Designing a minibinder against nicotinate dehydrogenase subunit B

The target was nicotinate dehydrogenase subunit B, represented by this sequence: MKKCYLVFSMLGILCISCNSPKQKEIAKAVVAKAEPNNIVDKVTRGQQLVASVGCNDCHSPKIMTDRGPEVDPDRRLSGHPSQENLPPYDKETAKSYVLFSMGLTAAVGPWGTSFAANLTPDETGIGNWSEAQFLKAIKEGKFKGMENTRPLLPPMPWTEYRNFPDEDLKAIFAYLKTIKPIDNVVPAAILATPQPLEAK

The starting binder was: GKAEVKLELLEDGRLRLEVEHEGRVLKMMFLVDLPPEKRAKVKVSLIRIAVRKAKLLAKSWGYEFDAEALKSIKEEIEKAKAELEAKQ

Co-folded model of the target and the binder:
Amino acid sequence: MKKCYLVFSMLGILCISCNSPKQKEIAKAVVAKAEPNNIVDKVTRGQQLVASVGCNDCHSPKIMTDRGPEVDPDRRLSGHPSQENLPPYDKETAKSYVLFSMGLTAAVGPWGTSFAANLTPDETGIGNWSEAQFLKAIKEGKFKGMENTRPLLPPMPWTEYRNFPDEDLKAIFAYLKTIKPIDNVVPAAILATPQPLEAK
Amino acid sequence: GKAEVKLELLEDGRLRLEVEHEGRVLKMMFLVDLPPEKRAKVKVSLIRIAVRKAKLLAKSWGYEFDAEALKSIKEEIEKAKAELEAKQ
């Protein structure tokens, strides 16, 4: 019915009159309503990312089950337990192998010994971190996201995670601020001696 | 090309993984502090994690396995897992 366009083709002219103050106010209200739900979606996105990209593998202490080590739900993302010692190991082996603790929260390699950080919002974790500080830690590989600090150590794969869109890194941070705070002071990394390899 | 993979459960219970691809060698070992009777039951789960950790560790050194290498690593680890389960 092309003749209906003569009556409703003036709707095209009415679409031109969409510049009326009343129609602009309705459009602004719709946009404003869509904005208030972004915080819940952000935390949900962050939770999904954390579950998917391996943060729990290294940052969560484990309990032993019949299926092997599983994340301890009471200590999730709390980092290397301060009272957990590495089993004895041969220092010559550590020059060529990366050695993992069974819980995966500690690693030994050419860099020395590194311990997974406390990612919970406790003051011993990221509780006092800003969003910008978290992004700097991941995007620039800076320990605690500070300007004049050591790099993040292996096996933390910040060179892969830095490729996430900023919105995803912000979502991860938002999620981490919502989880149970857990008081755990992770041991300081033990850096390898700077001496040359040929100093045998 | 294909990666060469060696996966071995040592007599003291440590799990050792070595991956060689295009002249690069990645060597990993899981330190186990369990009584001997518990070691066999839990090592299979560590093997499932090993592929992801090998990939991430290689990337931290500026090397990325191509798709063929990753497939061969996964296949060799699944074979080693099946062999470990059969011995138990």

None of these binders was made or assayed, so all structures and binding effects are predictions.

1. The first design combined M29V, K41E and L56I. Met29, in the binder's third strand, lay against target Thr93, Tyr97 and Leu99 and formed backbone hydrogen bonds with Val98 and Phe100. In the binder's helix, Lys41 grazed target Asp66 and Leu56 met Pro157. Predicted binding was greatly reduced, and the starting binder remained the current lead. No reliable complex emerged. Glu41 may have repelled Asp66, though any of the replacements could have been responsible.

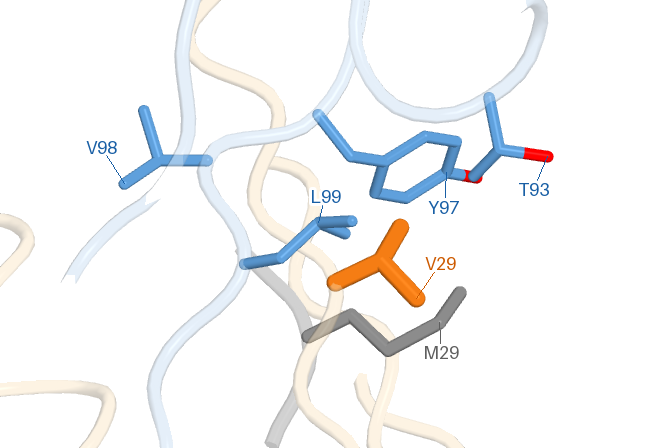
M29V beside target Thr93, Tyr97, Val98 and Leu99, with the old side chain gray, the new one orange and target residues blue. Here and below, any dashes link polar atoms that lie close in one sampled model; the text goes by what most predictions agree on, which may be fewer bonds.

2. Next came K27L and S45Y. Binder Lys27, also in the third strand, rested against target Ser96 and Tyr97, while helical Ser45 hydrogen-bonded to the Arg67 backbone. The pair was predicted to diminish binding and was dropped. Leu27 preserved the lysine's contacts, but Tyr45 traded the hydrogen bond for contact with target Pro69. Binder Glu18 also lost its packing with Tyr97, and binder Leu57 with Val98, so the bulky tyrosine may have shifted the fit.

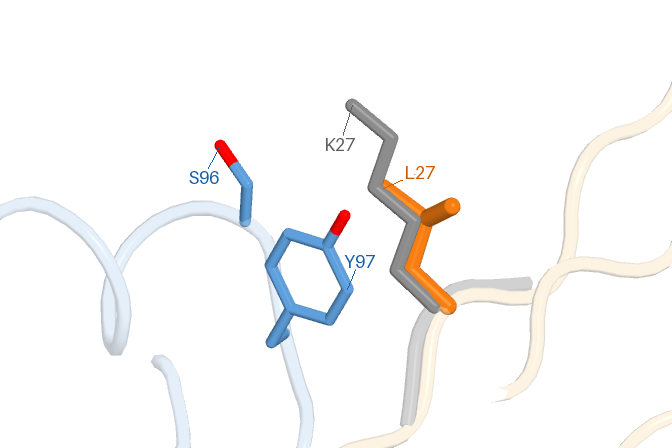
K27L with target Ser96 and Tyr97.

3. This design carried E18L, L31Q and L46W. Glu18, in the binder's second strand, hydrogen-bonded to target Tyr97; third-strand Leu31 nestled among Pro87, Tyr89, Leu99 and Phe100; and helical Leu46 touched Pro69. By the model, it was far less likely to bind, and it could not be placed with confidence. Losing the Tyr97 hydrogen bond and putting a polar amide in a hydrophobic patch were both plausible costs.

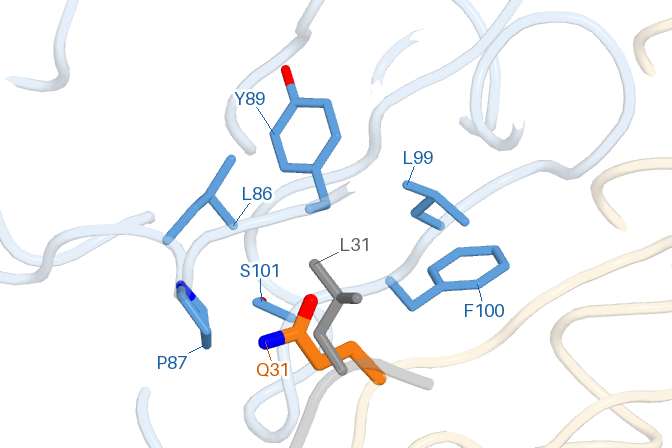
L31Q among target Pro87, Tyr89, Leu99 and Phe100.

4. K27W and L56M replaced the binder side chains facing target Ser96 and Tyr97, and Pro157, respectively. The combination was computed to be strongly unfavorable. Without a dependable structure the cause was unclear, although a large indole might have crowded the paired strands.

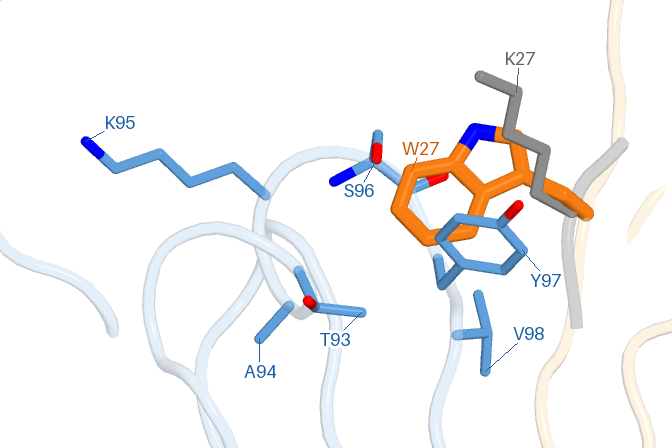
K27W near target Ser96, Tyr97 and Val98.

5. K27M, L46F and L56V revisited the binder's contacts with target Tyr97, Pro69 and Pro157. Predicted binding fell sharply, and the starting binder was again kept. The complex was too uncertain to show why, but shortening Leu56 to valine could have weakened both the helix and its reach toward Pro157.

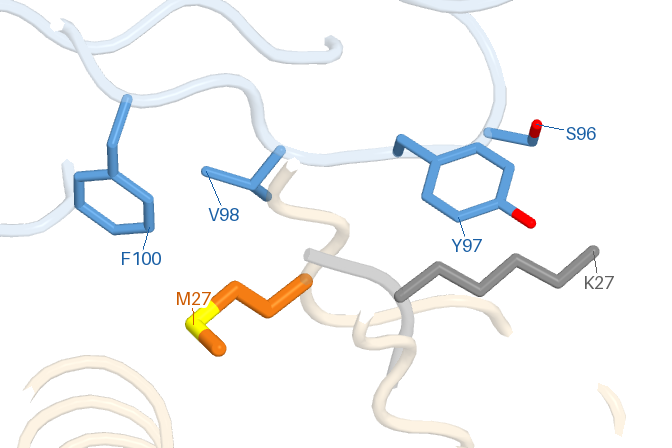
K27M alongside target Ser96, Tyr97 and Val98.

6. I49W and W61F altered the binder's helix, where Ile49 touched target Leu104 and Trp61 touched Val98. Predicted binding improved, and this design became the current lead. Trp49 spanned target Pro69 and Leu104, while Phe61 reached Trp111 and Pro154 as well as Val98. Binder Ser45 gained a hydrogen bond to the Asp66 backbone, although binder Arg52 lost its salt bridge to target Asp57. The larger ring at 49 and smaller ring at 61 probably fitted the hydrophobic surface more closely, but their contributions could not be separated.

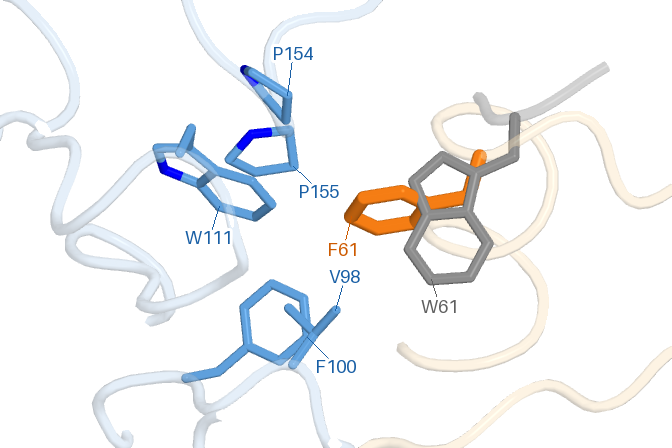
W61F with target Val98, Phe100, Trp111, Pro154 and Pro155.

7. E18V, K27F and F61I were applied to the new lead. Binder Glu18 and Lys27 both met target Tyr97, and Phe61 sat against Val98, Trp111 and Pro154. The model rated binding much less likely, and the design was discarded. Its placement was unresolved; valine could not hydrogen-bond through its side chain, and isoleucine may have filled the Trp111 site less well than a flat ring.

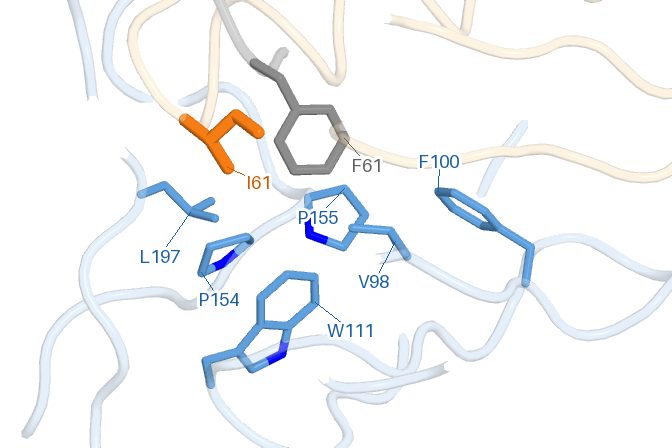
F61I facing target Val98, Phe100, Trp111 and Pro154.

8. L26F changed a third-strand binder residue with no persistent target contact, and L46Y changed one now touching target Met64 and Pro69. Predicted binding was essentially unchanged, so the current lead stood. Phe26 only brushed target Val98, and Tyr46 kept Pro69 while exchanging Met64 for Met102. Position 46 could evidently hold an aromatic ring, and the gains and losses perhaps cancelled.

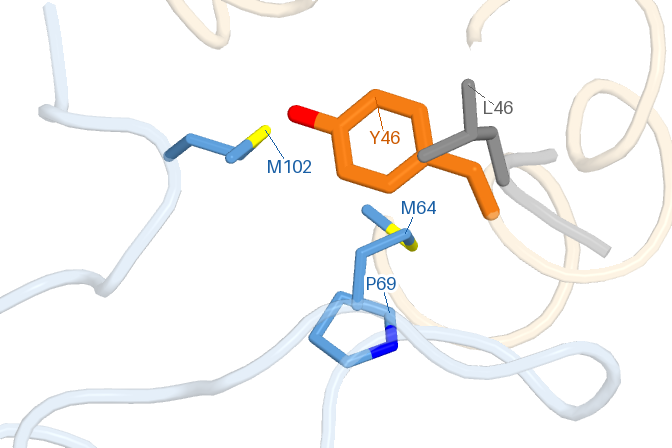
L46Y near target Met64, Pro69 and Met102.

9. The next design brought together M29E, L34I and A58L. Binder Met29 lay against target Thr93, Tyr97 and Leu99, loop residue Leu34 met Met64 and Met102, and helical Ala58 had no lasting target contact. The set was predicted to boost binding and was adopted as the current lead. Glu29 retained the backbone pairing and contact with Tyr97 and Leu99, Ile34 touched only Met64, and Leu58 stayed off the target. These contacts did not explain the gain; Leu58 may have helped the binder's own packing.

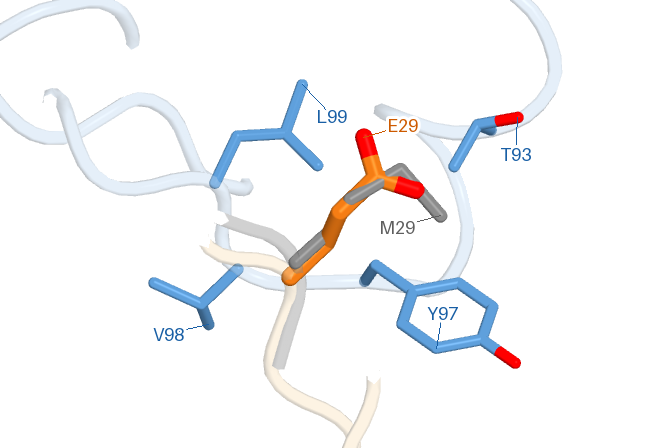
M29E against target Thr93, Tyr97, Val98 and Leu99.

10. R16Q and I34F replaced the binder's second-strand arginine, which leaned on target Tyr97, and the loop isoleucine beside Met64. Predicted binding was reduced, and neither was kept. Yet Gln16 added a hydrogen bond to Tyr97 and Phe34 reached both Met64 and Met102. Binder Leu46 lost target Pro69, suggesting that local gains may have come at the expense of the neighboring fit.

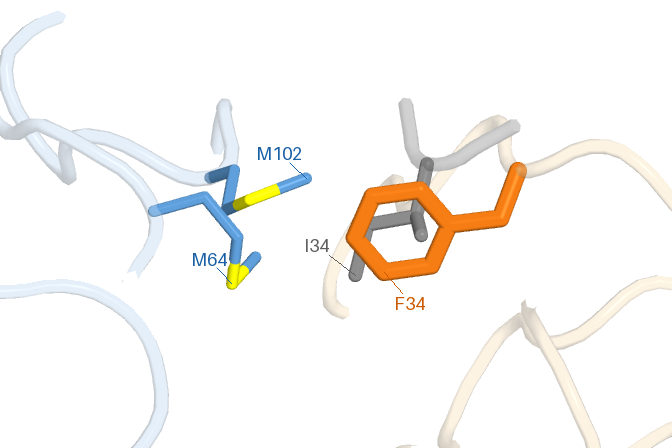
I34F with target Met64 and Met102.

11. E29V was paired with L57F. Binder Glu29 contacted target Tyr97 and Leu99, and helical Leu57 now rested on Phe100. The computed effect was highly unfavorable, with no credible complex. Valine had also appeared at 29 in the first design, and its short, branched side chain may suit that surface poorly, though Phe57 could equally have caused crowding.

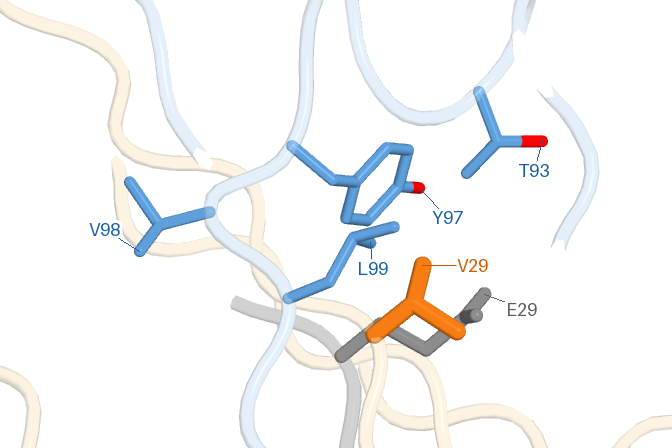
E29V beside target Thr93, Tyr97, Val98 and Leu99.

12. R16M and L17M lay in the binder's second strand, where Arg16 pressed against target Tyr97 and Leu17 only skimmed it. Binding became far less likely, by the model, and no trustworthy structure explained why. As in design 10, Arg16 had been removed, hinting that its flat, charged end suited the tyrosine ring.

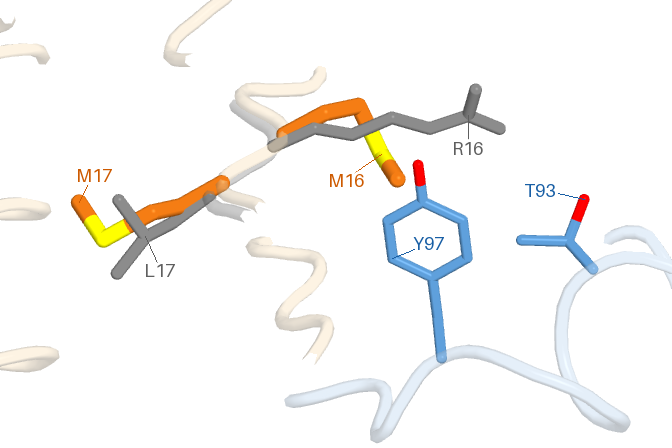
R16M and L17M near target Thr93 and Tyr97.

13. E29R reversed the binder's charge beside target Tyr97 and Leu99, and K41M replaced a lysine that in the current lead formed a salt bridge with Asp66. Together they were predicted to diminish binding severely. The binding mode was uncertain, but methionine could not have maintained that charge pair.

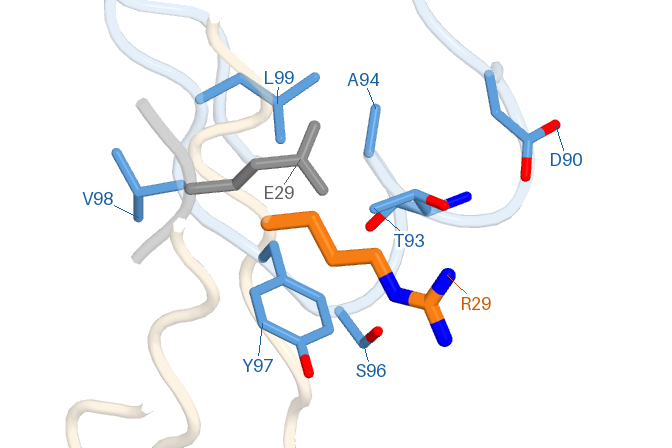
E29R with target Asp90, Thr93, Tyr97 and Leu99.

14. This design contained E29P, K53G and S60A. The backbone of binder Glu29 paired with target Val98 and Phe100; in the helix, Lys53 formed a salt bridge with target Asp57, and Ser60 hydrogen-bonded to the Pro155 backbone. Predicted binding dropped steeply, leaving no convincing complex. Each replacement was a likely contributor: proline lacks the amide hydrogen needed for strand pairing, glycine has no charge and destabilizes helices, and alanine has no hydroxyl.

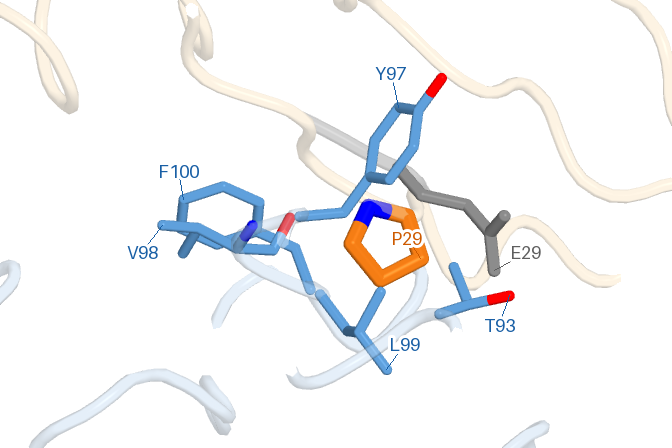
E29P along target Tyr97, Val98, Leu99 and Phe100.

15. M28R and K59Q followed. Binder Met28, in the third strand, touched target Phe100, while helical Lys59 lay against Pro157 and hydrogen-bonded to the Val53 backbone. The pair was computed to be very unfavorable. No firm placement was found, but arginine probably brought a charge into a site better suited to a nonpolar side chain.

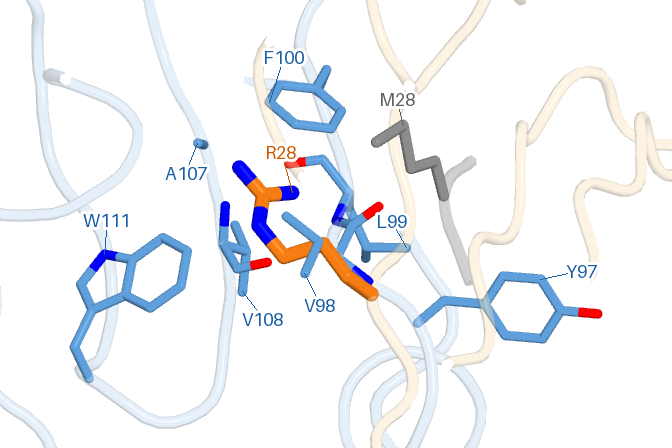
M28R near target Val98, Phe100, Val108 and Trp111.

16. K27M and L46M put methionines in place of the binder residues touching target Ser96 and Tyr97, and Pro69. Predicted binding was much reduced, and the model settled on no clear arrangement. Every design lacking Lys27 had fared worse, suggesting a role for its charge, although it was never replaced alone.

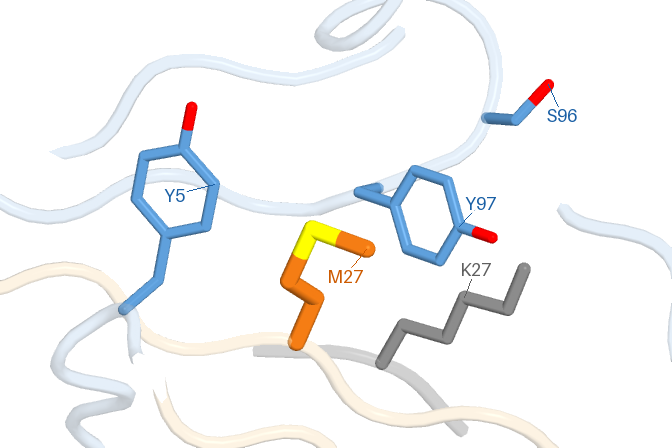
K27M beside target Ser96 and Tyr97.

17. E29W and I34F enlarged the binder side chains next to target Tyr97 and Leu99, and Met64. The model judged this design much less likely to bind and gave no reliable structure. Because Phe34 had still allowed a complex in design 10, suspicion fell mainly on the bulk of Trp29.

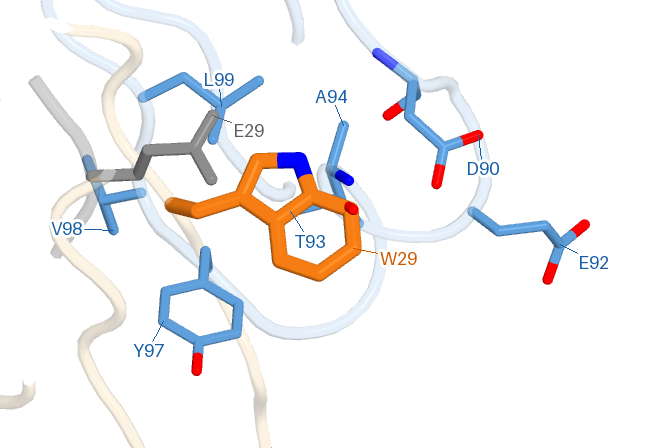
E29W near target Thr93, Tyr97 and Leu99.

18. E29K, L31F and L46F altered the binder's contacts with target Tyr97 and Leu99, the Pro87 and Tyr89 patch, and Pro69, respectively. A large loss of binding was predicted, and the current lead was retained. The complex was again ill defined. Since position 46 had accepted tyrosine, the charge reversal at 29 or crowding at 31 seemed the likelier cause.

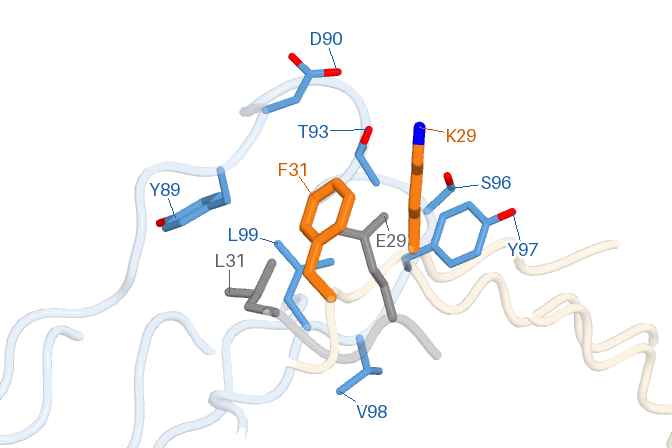
L31F and E29K with target Tyr89, Thr93, Tyr97 and Leu99.

The best overall was design 9, carrying M29E, L34I, I49W, A58L and W61F. Its interface was modelled with confidence, and its predicted binding was far better than that of the starting binder. Its sequence was: GKAEVKLELLEDGRLRLEVEHEGRVLKMEFLVDIPPEKRAKVKVSLIRWAVRKAKLLLKSFGYEFDAEALKSIKEEIEKAKAELEAKQ

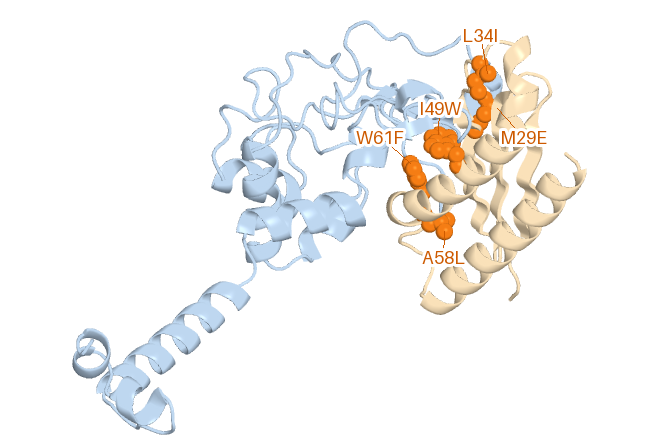
The final complex, with the target pale blue, the binder pale orange and the side chains that differ from the start as orange spheres.

For this target, the predictions favor a binder strand whose positions 27, 29 and 31 pair through the backbone with target Val98 and Phe100. Along it, they favor nonpolar Met28 and Phe30 against target Phe100, Leu31 in the Pro87 and Tyr89 patch, and glutamate or methionine at 29. Binder Arg16, Glu18 and Lys27 supply long, charged side chains around target Tyr97.

On the binder's helix, the favored residues are tryptophan at 49, covering target Pro69, Met102 and Leu104, and phenylalanine at 61, against Val98, Phe100, Trp111, Pro154 and Pro155. Leucine or tyrosine at 46 serves for Pro69. Binder Lys41 and Lys53 complement target Asp66 and Asp57, while Ser45, Lys59 and Ser60 hydrogen-bond to the target's backbone.

The predictions argue against proline, valine, tryptophan or a positive charge at 29, polar side chains at 28 or 31, hydrophobic replacements for Lys27, and removal of the salt-bridging lysines. Because every design changed several residues at once, these preferences remain inferences about individual positions.